# Side-chain replacements in a nanobody against a Bacteroidota DNA methylase

The target was a DNA methylase from Bacteroidota, possibly a single domain of it: MKEILTQINGIPIHKNFVENLPYNPKLKALLNEKRKAGILSEVIFWKQVRAKSFHHIDFDRQRIIGNYIVDFYVKKLGLIVEIDGWSHDLKKDYDELRQKYLESLGLKIFRVTDFDVKNNLSVVMKDLENFVVENYGC

The starting binder was a 117-residue nanobody: DVQLVESGGGVVQPGGSLRLSCVASGYAIDTLSNGWYRQAPGKEREKVAHIISPDFTLYADSAKGRFTISRDESKNTVYLQMNSLRPEDTAAYYCRAILFALRRDYWGQGTLVTVSS

Structure prediction before any mutation:
């Protein structure tokens, strides 16, 4: 029933695959555009999680889900990690629409700021540990 | 970039109907999330309806049962069918498009709807 993916601080973490995610292939060209931007906070975070270096968890970069390109995706957990680096004066409504949709697919979202990734990385990584334990811990 | 051109606004009596149209350019409408918003004089802009995907739409409580958002991919157009109109629906109505993939947000210039006897 609950397959174990890994342990974090001695706590077993169960898998949670989300199947049949929508995919819009028209977004492939936009992936190339986004990757060329080379956003520093995404590089900083990637260095923390690449090669299963965060508790043996495999992170995908810039995954297409429906009409979204999410910053990081953990397929074995159905977990999105988003670095919010863009100033959004319409932020509440924008974030609410996006969150409602992604959650309707059964996904969970961990959000951090560009500022915190650049300036408080150890806190970001600890918060991610806590989020994973809280949502997937046995 | 996305450009949005609204049409279909006007003056209508209470109980009447209007269909608003918004033609999008720049990106195929099936890569966008689209909505209709309104702003009455002296009030904050409010969401009326939003279509995120063919299977996921959201309506404000004030619009439920009276308004229907839809889109036609072949015409790159989003619609708002407004029925049983009330004086309280009088506002400037704005089309919105969100290109979530690049975190970009676009607004039309608006079309005026006046509901009065």
């Amino acid at each position: 029933m609950k397959e174990i993916l890994t342990q974090i601080n001695g706590i077993p973490i169960h898998k949670n695959f989300v199947e049949n995610l929508p995919y819009n292939p028209k977004l492939k060209a936009l992936l190339n555009e986004k990757r060329k931007a080379g956003i520093l906070s995404e590089v900083i975070f990637w260095k923390q999680v690449r090669a299963k270096s965060f508790h043996h968890i495999d992170f995908d970069r810039q995954r297409i889900i429906g009409n979204y390109i999410v910053d990081f995706y953990v397929k074995k957990l159905g977990l999105i990690v988003e670095i919010d680096g863009w100033s959004h004066d319409l932020k509440k409504d924008y974030d609410e629409l996006r969150q409602k949709y992604l959650e309707s697919l059964g996904l969970k979202i961990f959000r951090v700021t560009d500022f915190d990734v650049k300036n408080n990385l150890s806190v970001v990584m600890k918060d991610l540990e806590n989020f994973v334990v809280e949502n997937y811990g046995c | 970039d996305v450009q949005l051109v609204e049409s279909g606004g006007g003056v209508v009596q209470p109980g009447g109907s209007l269909r608003l149209s918004c033609v999008a350019s720049g990106y195929a409408i099936d890569t966008l999330s689209n909505g209709w918003y309104r702003q009455a004089p002296g009030k904050e802009r409010e969401k009326v309806a939003h279509i995120i995907s063919p299977d996921f739409t959201l309506y404000a409580d004030s619009a439920k049962g009276r308004f229907t958002i839809s889109r036609d991919e072949s015409k790159n157009t989003v619609y708002l069918q407004m029925n049983s109109l009330r004086p309280e629906d009088t506002a400037a109505y704005y089309c919105r498009a969100i290109l979530f993939a690049l975190r970009r947000d676009y607004w039309g210039q608006g079309t005026l709807v006046t509901v009065s006897s």

The site was largely helical. The binder's first loop, CDR1, lay against target Asn24, Lys26 and Leu27, while CDR2 covered the helix bearing target Leu97 and Tyr101. CDR3 reached target Tyr68, Trp86 and nearby acidic residues. Numbering is sequential along each chain and follows no antibody scheme.

All structures and binding outcomes described here were computed, not measured. Each trial altered the best design so far, called the reference, and was compared with it.

## Trial 1: T31S and F100W

Together, T31S and F100W pushed predicted binding upward. In CDR1, threonine had rested against target Lys26 and Leu27, whereas serine hydrogen-bonded to Asn24. In CDR3, phenylalanine had touched target Tyr68 and Tyr94, whereas tryptophan spanned Tyr68, Trp86, Leu90, Leu97 and Arg98. The larger ring plausibly filled this mostly nonpolar surface better, although the trial could not apportion credit. Both replacements were carried forward.

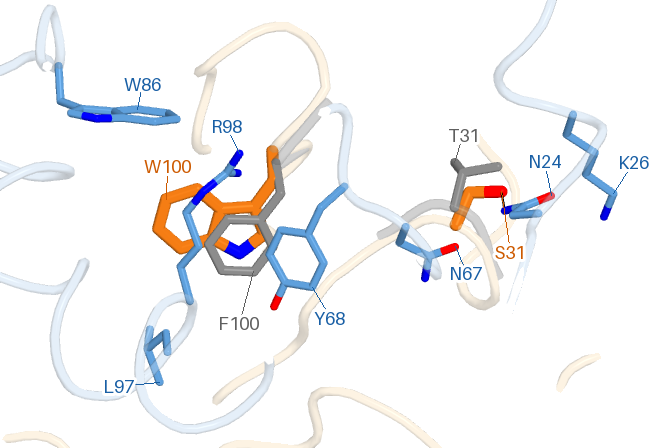
T31S and F100W near target Asn24, Tyr68 and Trp86, with old side chains gray, new ones orange and target residues blue. The close-ups each come from a single predicted structure, whose polar contacts are dashed; the description keeps to bonds found in a majority of the models.

## Trial 2: R103K

The consequence of R103K was weakened binding in the model. Lysine preserved this CDR3 position's contact with target Trp86 and stayed near the like-charged Lys34, but lost the salt bridge to Asp71. Arginine's longer reach and broad charged group probably suited that carboxylate better, and it was retained.

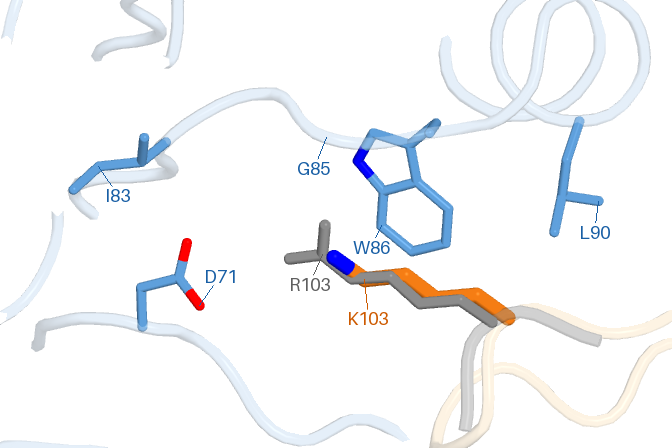
R103K beside target Asp71, Ile83 and Trp86.

## Trial 3: D30E and I98V

Relative to the reference, D30E with I98V was predicted to bind worse. Glutamate in CDR1 kept both the salt bridge to target Lys26 and the backbone hydrogen bond to Asn67. In CDR3, the shorter valine touched target Tyr94 in place of Leu90. That shift may have mattered, but neither replacement was tested alone, and neither was kept.

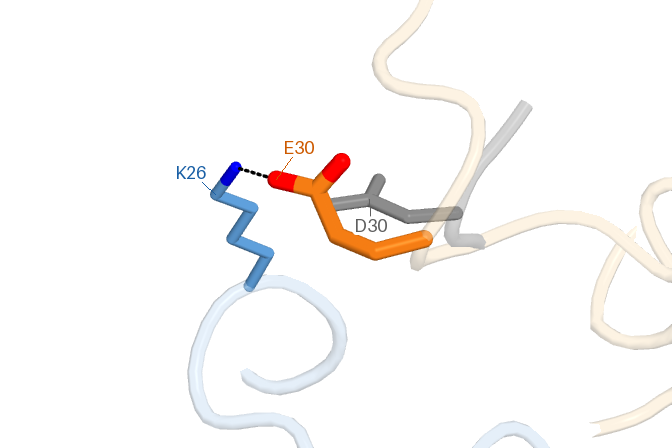
D30E beside target Lys26.

## Trial 4: I52L and F56W

Introducing I52L and F56W gave much looser predicted binding. Both CDR2 side chains left target Tyr101: leucine lay against Asp93 and Leu97, and tryptophan against Glu96, Leu97 and Lys100. Binder Lys47 also lost its salt bridges to target Asp93 and Glu96. The pair apparently seated the loop less well on the helix and was discarded.

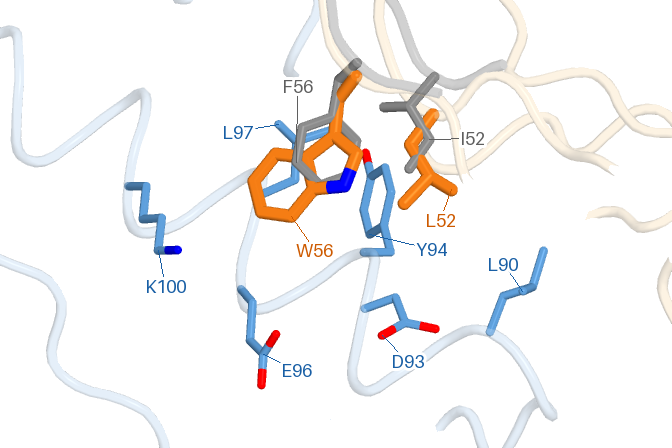
I52L and F56W near target Asp93, Glu96 and Leu97, with the old binder laid onto the new pose.

## Trial 5: W100S

W100S moved computed binding downward. Serine still touched target Tyr68 and made a backbone hydrogen bond to Tyr94, but gave up Trp86, Leu90, Leu97 and Arg98. The new bond presumably could not repay the loss of so much buried surface, and tryptophan stayed.

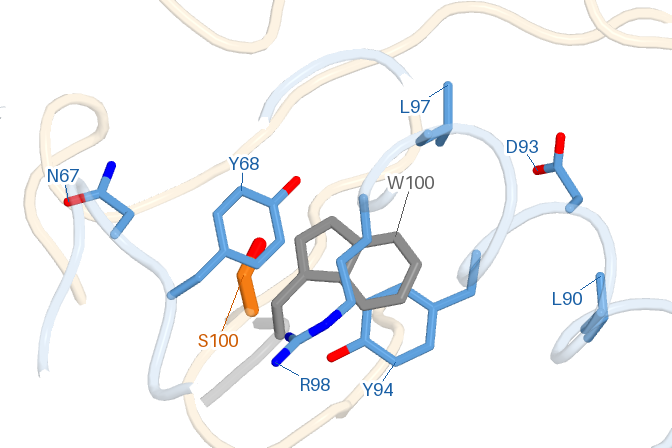
W100S among target Tyr68, Leu90, Tyr94 and Leu97.

## Trial 6: A28Y

The predicted result of A28Y was strengthened binding. Alanine in CDR1 had only grazed target Lys26, whereas tyrosine packed against it, with no contact changes elsewhere. An aromatic ring can lie along a lysine's hydrocarbon stem and interact favorably with its charge, which may explain the gain. Tyr28 became part of the reference.

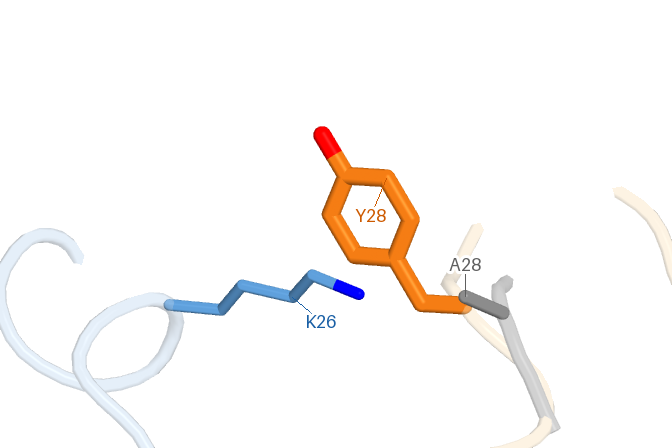
A28Y beside target Lys26.

## Trial 7: L58Y

Compared with the reference, L58Y was expected to bind worse. This CDR2 side chain moved from target Glu96 to Leu97. Meanwhile, binder Lys47 lost its salt bridge to target Glu96, and binder Trp100 lost touch with target Leu97. The bulkier ring may have disturbed its neighbors, and leucine was retained.

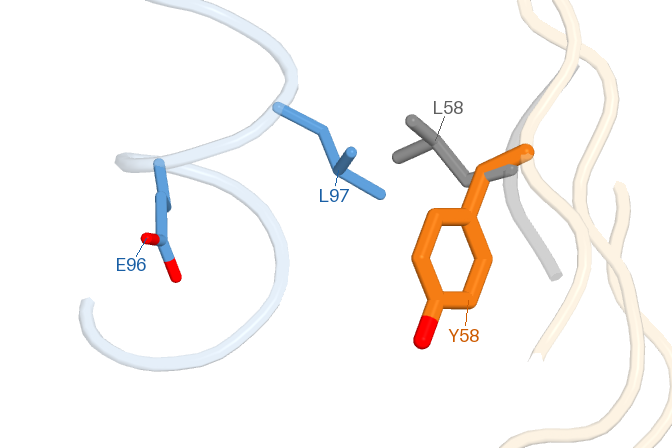
L58Y beside target Glu96 and Leu97.

## Trial 8: S31H

With S31H introduced, modelled binding became far looser. Serine had hydrogen-bonded to target Asn24, but the histidine variant could not be placed reliably on the target. The ring may have been too large for this position, though no contacts were available to confirm it. The reference stood.

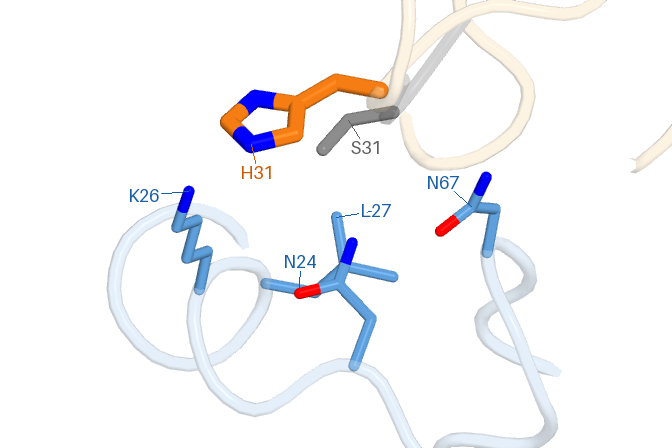
S31H with target Asn24, Lys26, Leu27 and Asn67.

## Trial 9: Y27L and Y28F

Y27L with Y28F drove predicted binding sharply downward. Binder Tyr27 had brushed target Lys26, Leu27 and Leu30, and its replacement made no lasting contact. At binder position 28, phenylalanine only skimmed the lysine that tyrosine had packed against. Either tyrosine might also have helped to shape CDR1, but their effects were not separated. Both stayed.

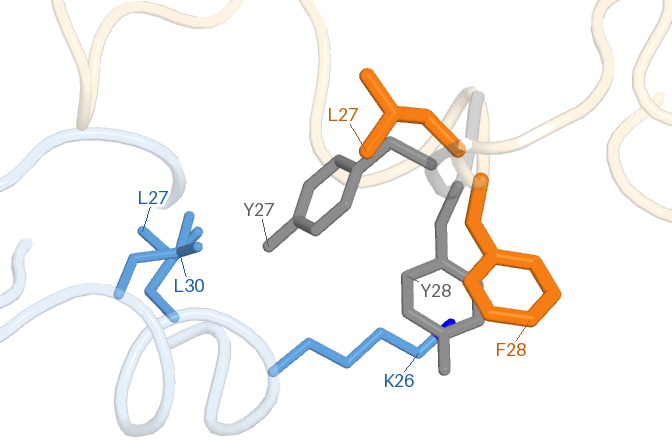
Y27L and Y28F near target Lys26, Leu27 and Leu30.

## Trial 10: D30Q

The computed consequence of D30Q was roughly preserved binding. Neutral glutamine lost the salt bridge to target Lys26 while keeping the backbone hydrogen bond to Asn67. The charge pair therefore seemed to contribute little, as is common where water competes for both partners. The reference kept its aspartate.

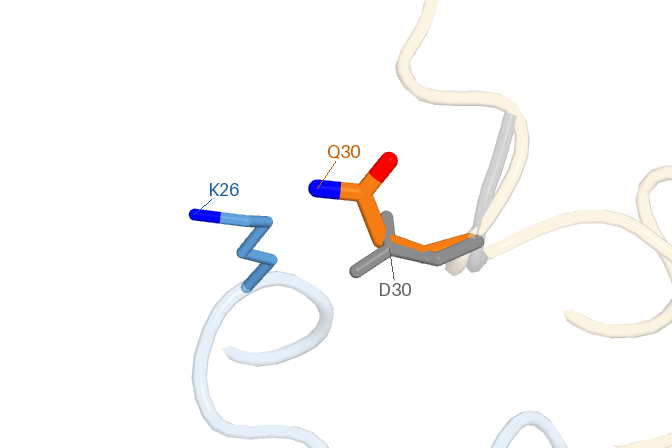
D30Q beside target Lys26.

## Trial 11: I98L

Against the reference, I98L was predicted to bind far worse. Leucine kept the contact with target Leu90 and added Tyr94. However, binder Lys47 lost its salt bridge to target Asp93, and binder Trp100 no longer reached target Leu97. Because the two residues are isomers, the position of the branch probably mattered to the surrounding fit. Isoleucine remained.

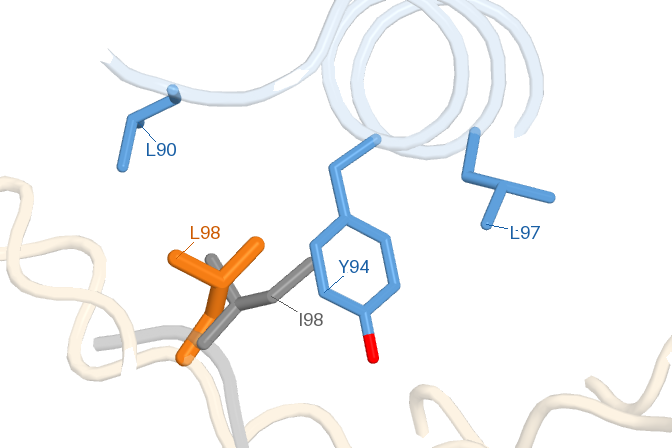
I98L among target Leu90, Tyr94 and Leu97.

## Trial 12: S31T

Introducing S31T, a return to the starting residue, produced much looser binding in the model. Threonine again lay against target Lys26 and Leu27, giving up serine's hydrogen bond to Asn24, while binder Ile98 and Trp100 both lost target Leu90. An extra methyl group apparently altered the seating as far away as CDR3. This reversal isolated the value of serine, which was kept.

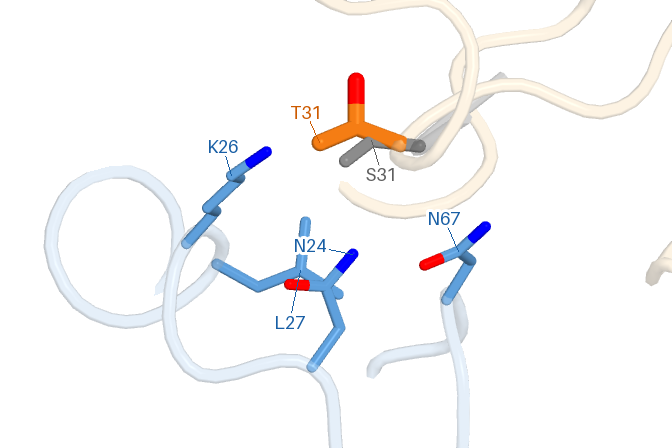
S31T near target Asn24, Lys26 and Leu27.

## Trial 13: A101Y

A101Y sent expected binding steeply downward. Alanine in CDR3 had nestled against target Leu27 and Ile69, whereas the tyrosine variant yielded no trustworthy arrangement of the complex. That nonpolar niche probably had room for a methyl group but not a ring. Alanine stayed.

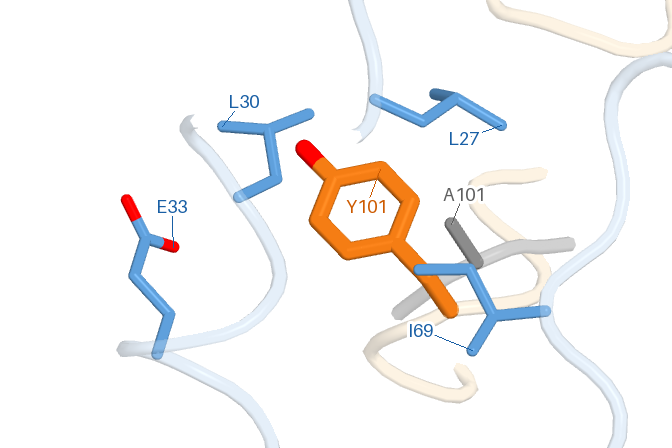
A101Y with target Leu27, Leu30, Glu33 and Ile69.

## Trial 14: L32N

The result of L32N was greatly weakened predicted binding. Leucine in CDR1 had scarcely touched target Asn67, and asparagine scarcely touched target Leu30. Yet the binder shifted, losing its hydrogen bonds to target Asn24 and Asn67. Leucine, which was retained, may have supported the loop from within in a way that a polar residue could not.

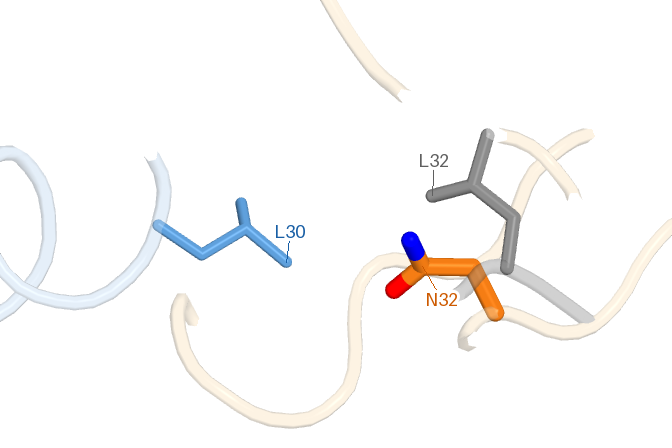
L32N near target Leu30, with the old binder laid onto the new pose.

## Trial 15: L58R

Relative to the reference, L58R bound far worse in the model. Leucine had rested on target Glu96, but arginine formed no salt bridge there and settled against Leu97. Binder Lys47 lost its bridges to both target Asp93 and Glu96. As with tyrosine, a larger residue seemed to disrupt that pairing, perhaps aggravated here by the added positive charge. The replacement was dropped.

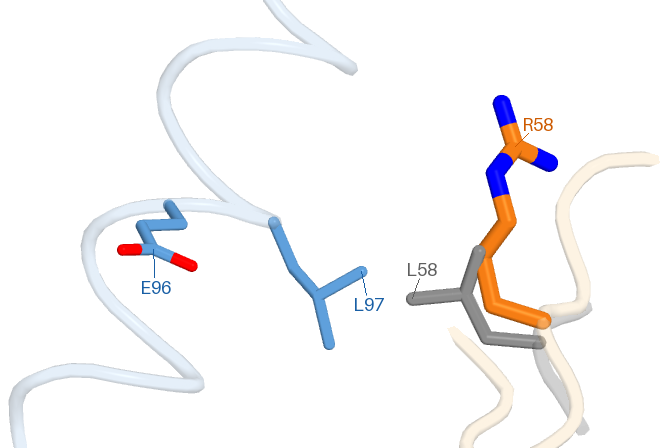
L58R beside target Glu96 and Leu97.

## Trial 16: S31T and R103K

When S31T and R103K were introduced together, computed binding was much looser. Threonine again forfeited serine's bond to target Asn24. Lysine lost both the salt bridge to target Asp71 and a hydrogen bond to the backbone of Ile83. Each replacement had been unfavorable alone, and combining them brought no rescue, so the reference stood.

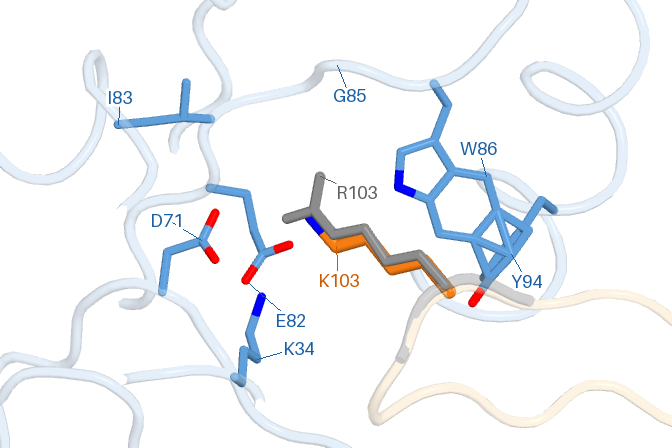
R103K among target Lys34, Asp71, Ile83 and Trp86.

## Trial 17: S31V and W100L

S31V with W100L pushed predicted binding far downward. No dependable model of the complex emerged, so contacts could not explain the loss. Valine lacks the hydroxyl that serine offered target Asn24, and leucine has less surface than tryptophan to lay against target Tyr68 and Trp86. Either could have contributed, and neither was kept.

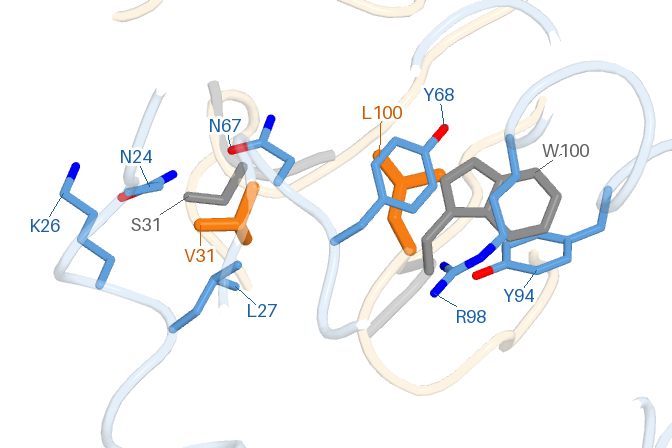
S31V and W100L with target Asn24, Tyr68, Tyr94 and Arg98.

## Trial 18: F56Y

The modelled consequence of F56Y was strengthened binding. Phenylalanine in CDR2 had touched target Lys100 and Tyr101, whereas tyrosine packed against Tyr101 alone. In CDR3, Leu102 gained a contact with target Glu33, and binder Arg104 formed a salt bridge to it. The added hydroxyl may have subtly adjusted the seating, but local contacts did not explain the gain. The replacement was carried forward.

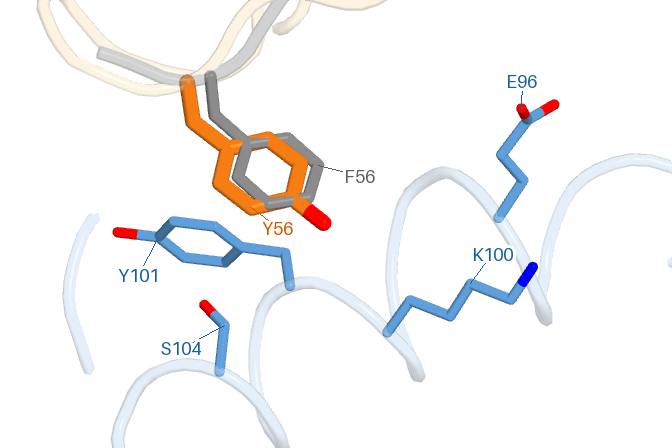
F56Y near target Glu96, Lys100, Tyr101 and Ser104.

## The resulting design

The best design combined A28Y, T31S, F56Y and F100W. Its interface was modelled with confidence, and it was predicted to bind far better than the starting nanobody.

Its sequence was: DVQLVESGGGVVQPGGSLRLSCVASGYYIDSLSNGWYRQAPGKEREKVAHIISPDYTLYADSAKGRFTISRDESKNTVYLQMNSLRPEDTAAYYCRAILWALRRDYWGQGTLVTVSS

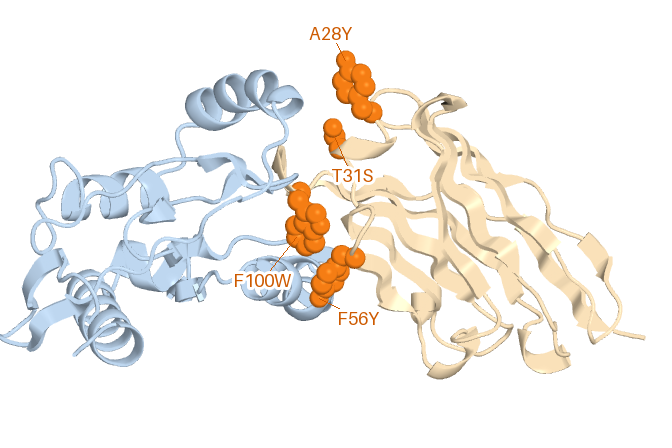
The whole final complex, with the target pale blue, the binder pale orange and side chains that differ from the start as orange spheres.

## What the target wants from a binder

In CDR3, the predictions favored a large aromatic residue, Trp100, across target Tyr68, Trp86, Leu90 and Leu97. Around it they preferred the branching of binder Ile98 against target Leu90, the small Ala101 against target Leu27 and Ile69, and an arginine at 103 to reach target Asp71 and the Ile83 backbone.

In CDR1, they favored Tyr28 against target Lys26, a small hydrogen-bonding Ser31 facing target Asn24, and a nonpolar Leu32. The charge at binder position 30 appeared dispensable. Along the CDR2 side, the preferred arrangement placed Ile52 and Tyr56 on target Tyr101 and Leu58 on target Glu96, with framework Lys47 paired to target Asp93 and Glu96.

The predictions argued against extra bulk at binder positions 31, 58 and 101, a small residue at 100, lysine at 103, and the joint replacements tried at 27 and 28 and at 52 and 56. Chemical similarity offered little protection: one added methyl group at position 31, or one moved at position 98, was enough for a large loss of predicted binding.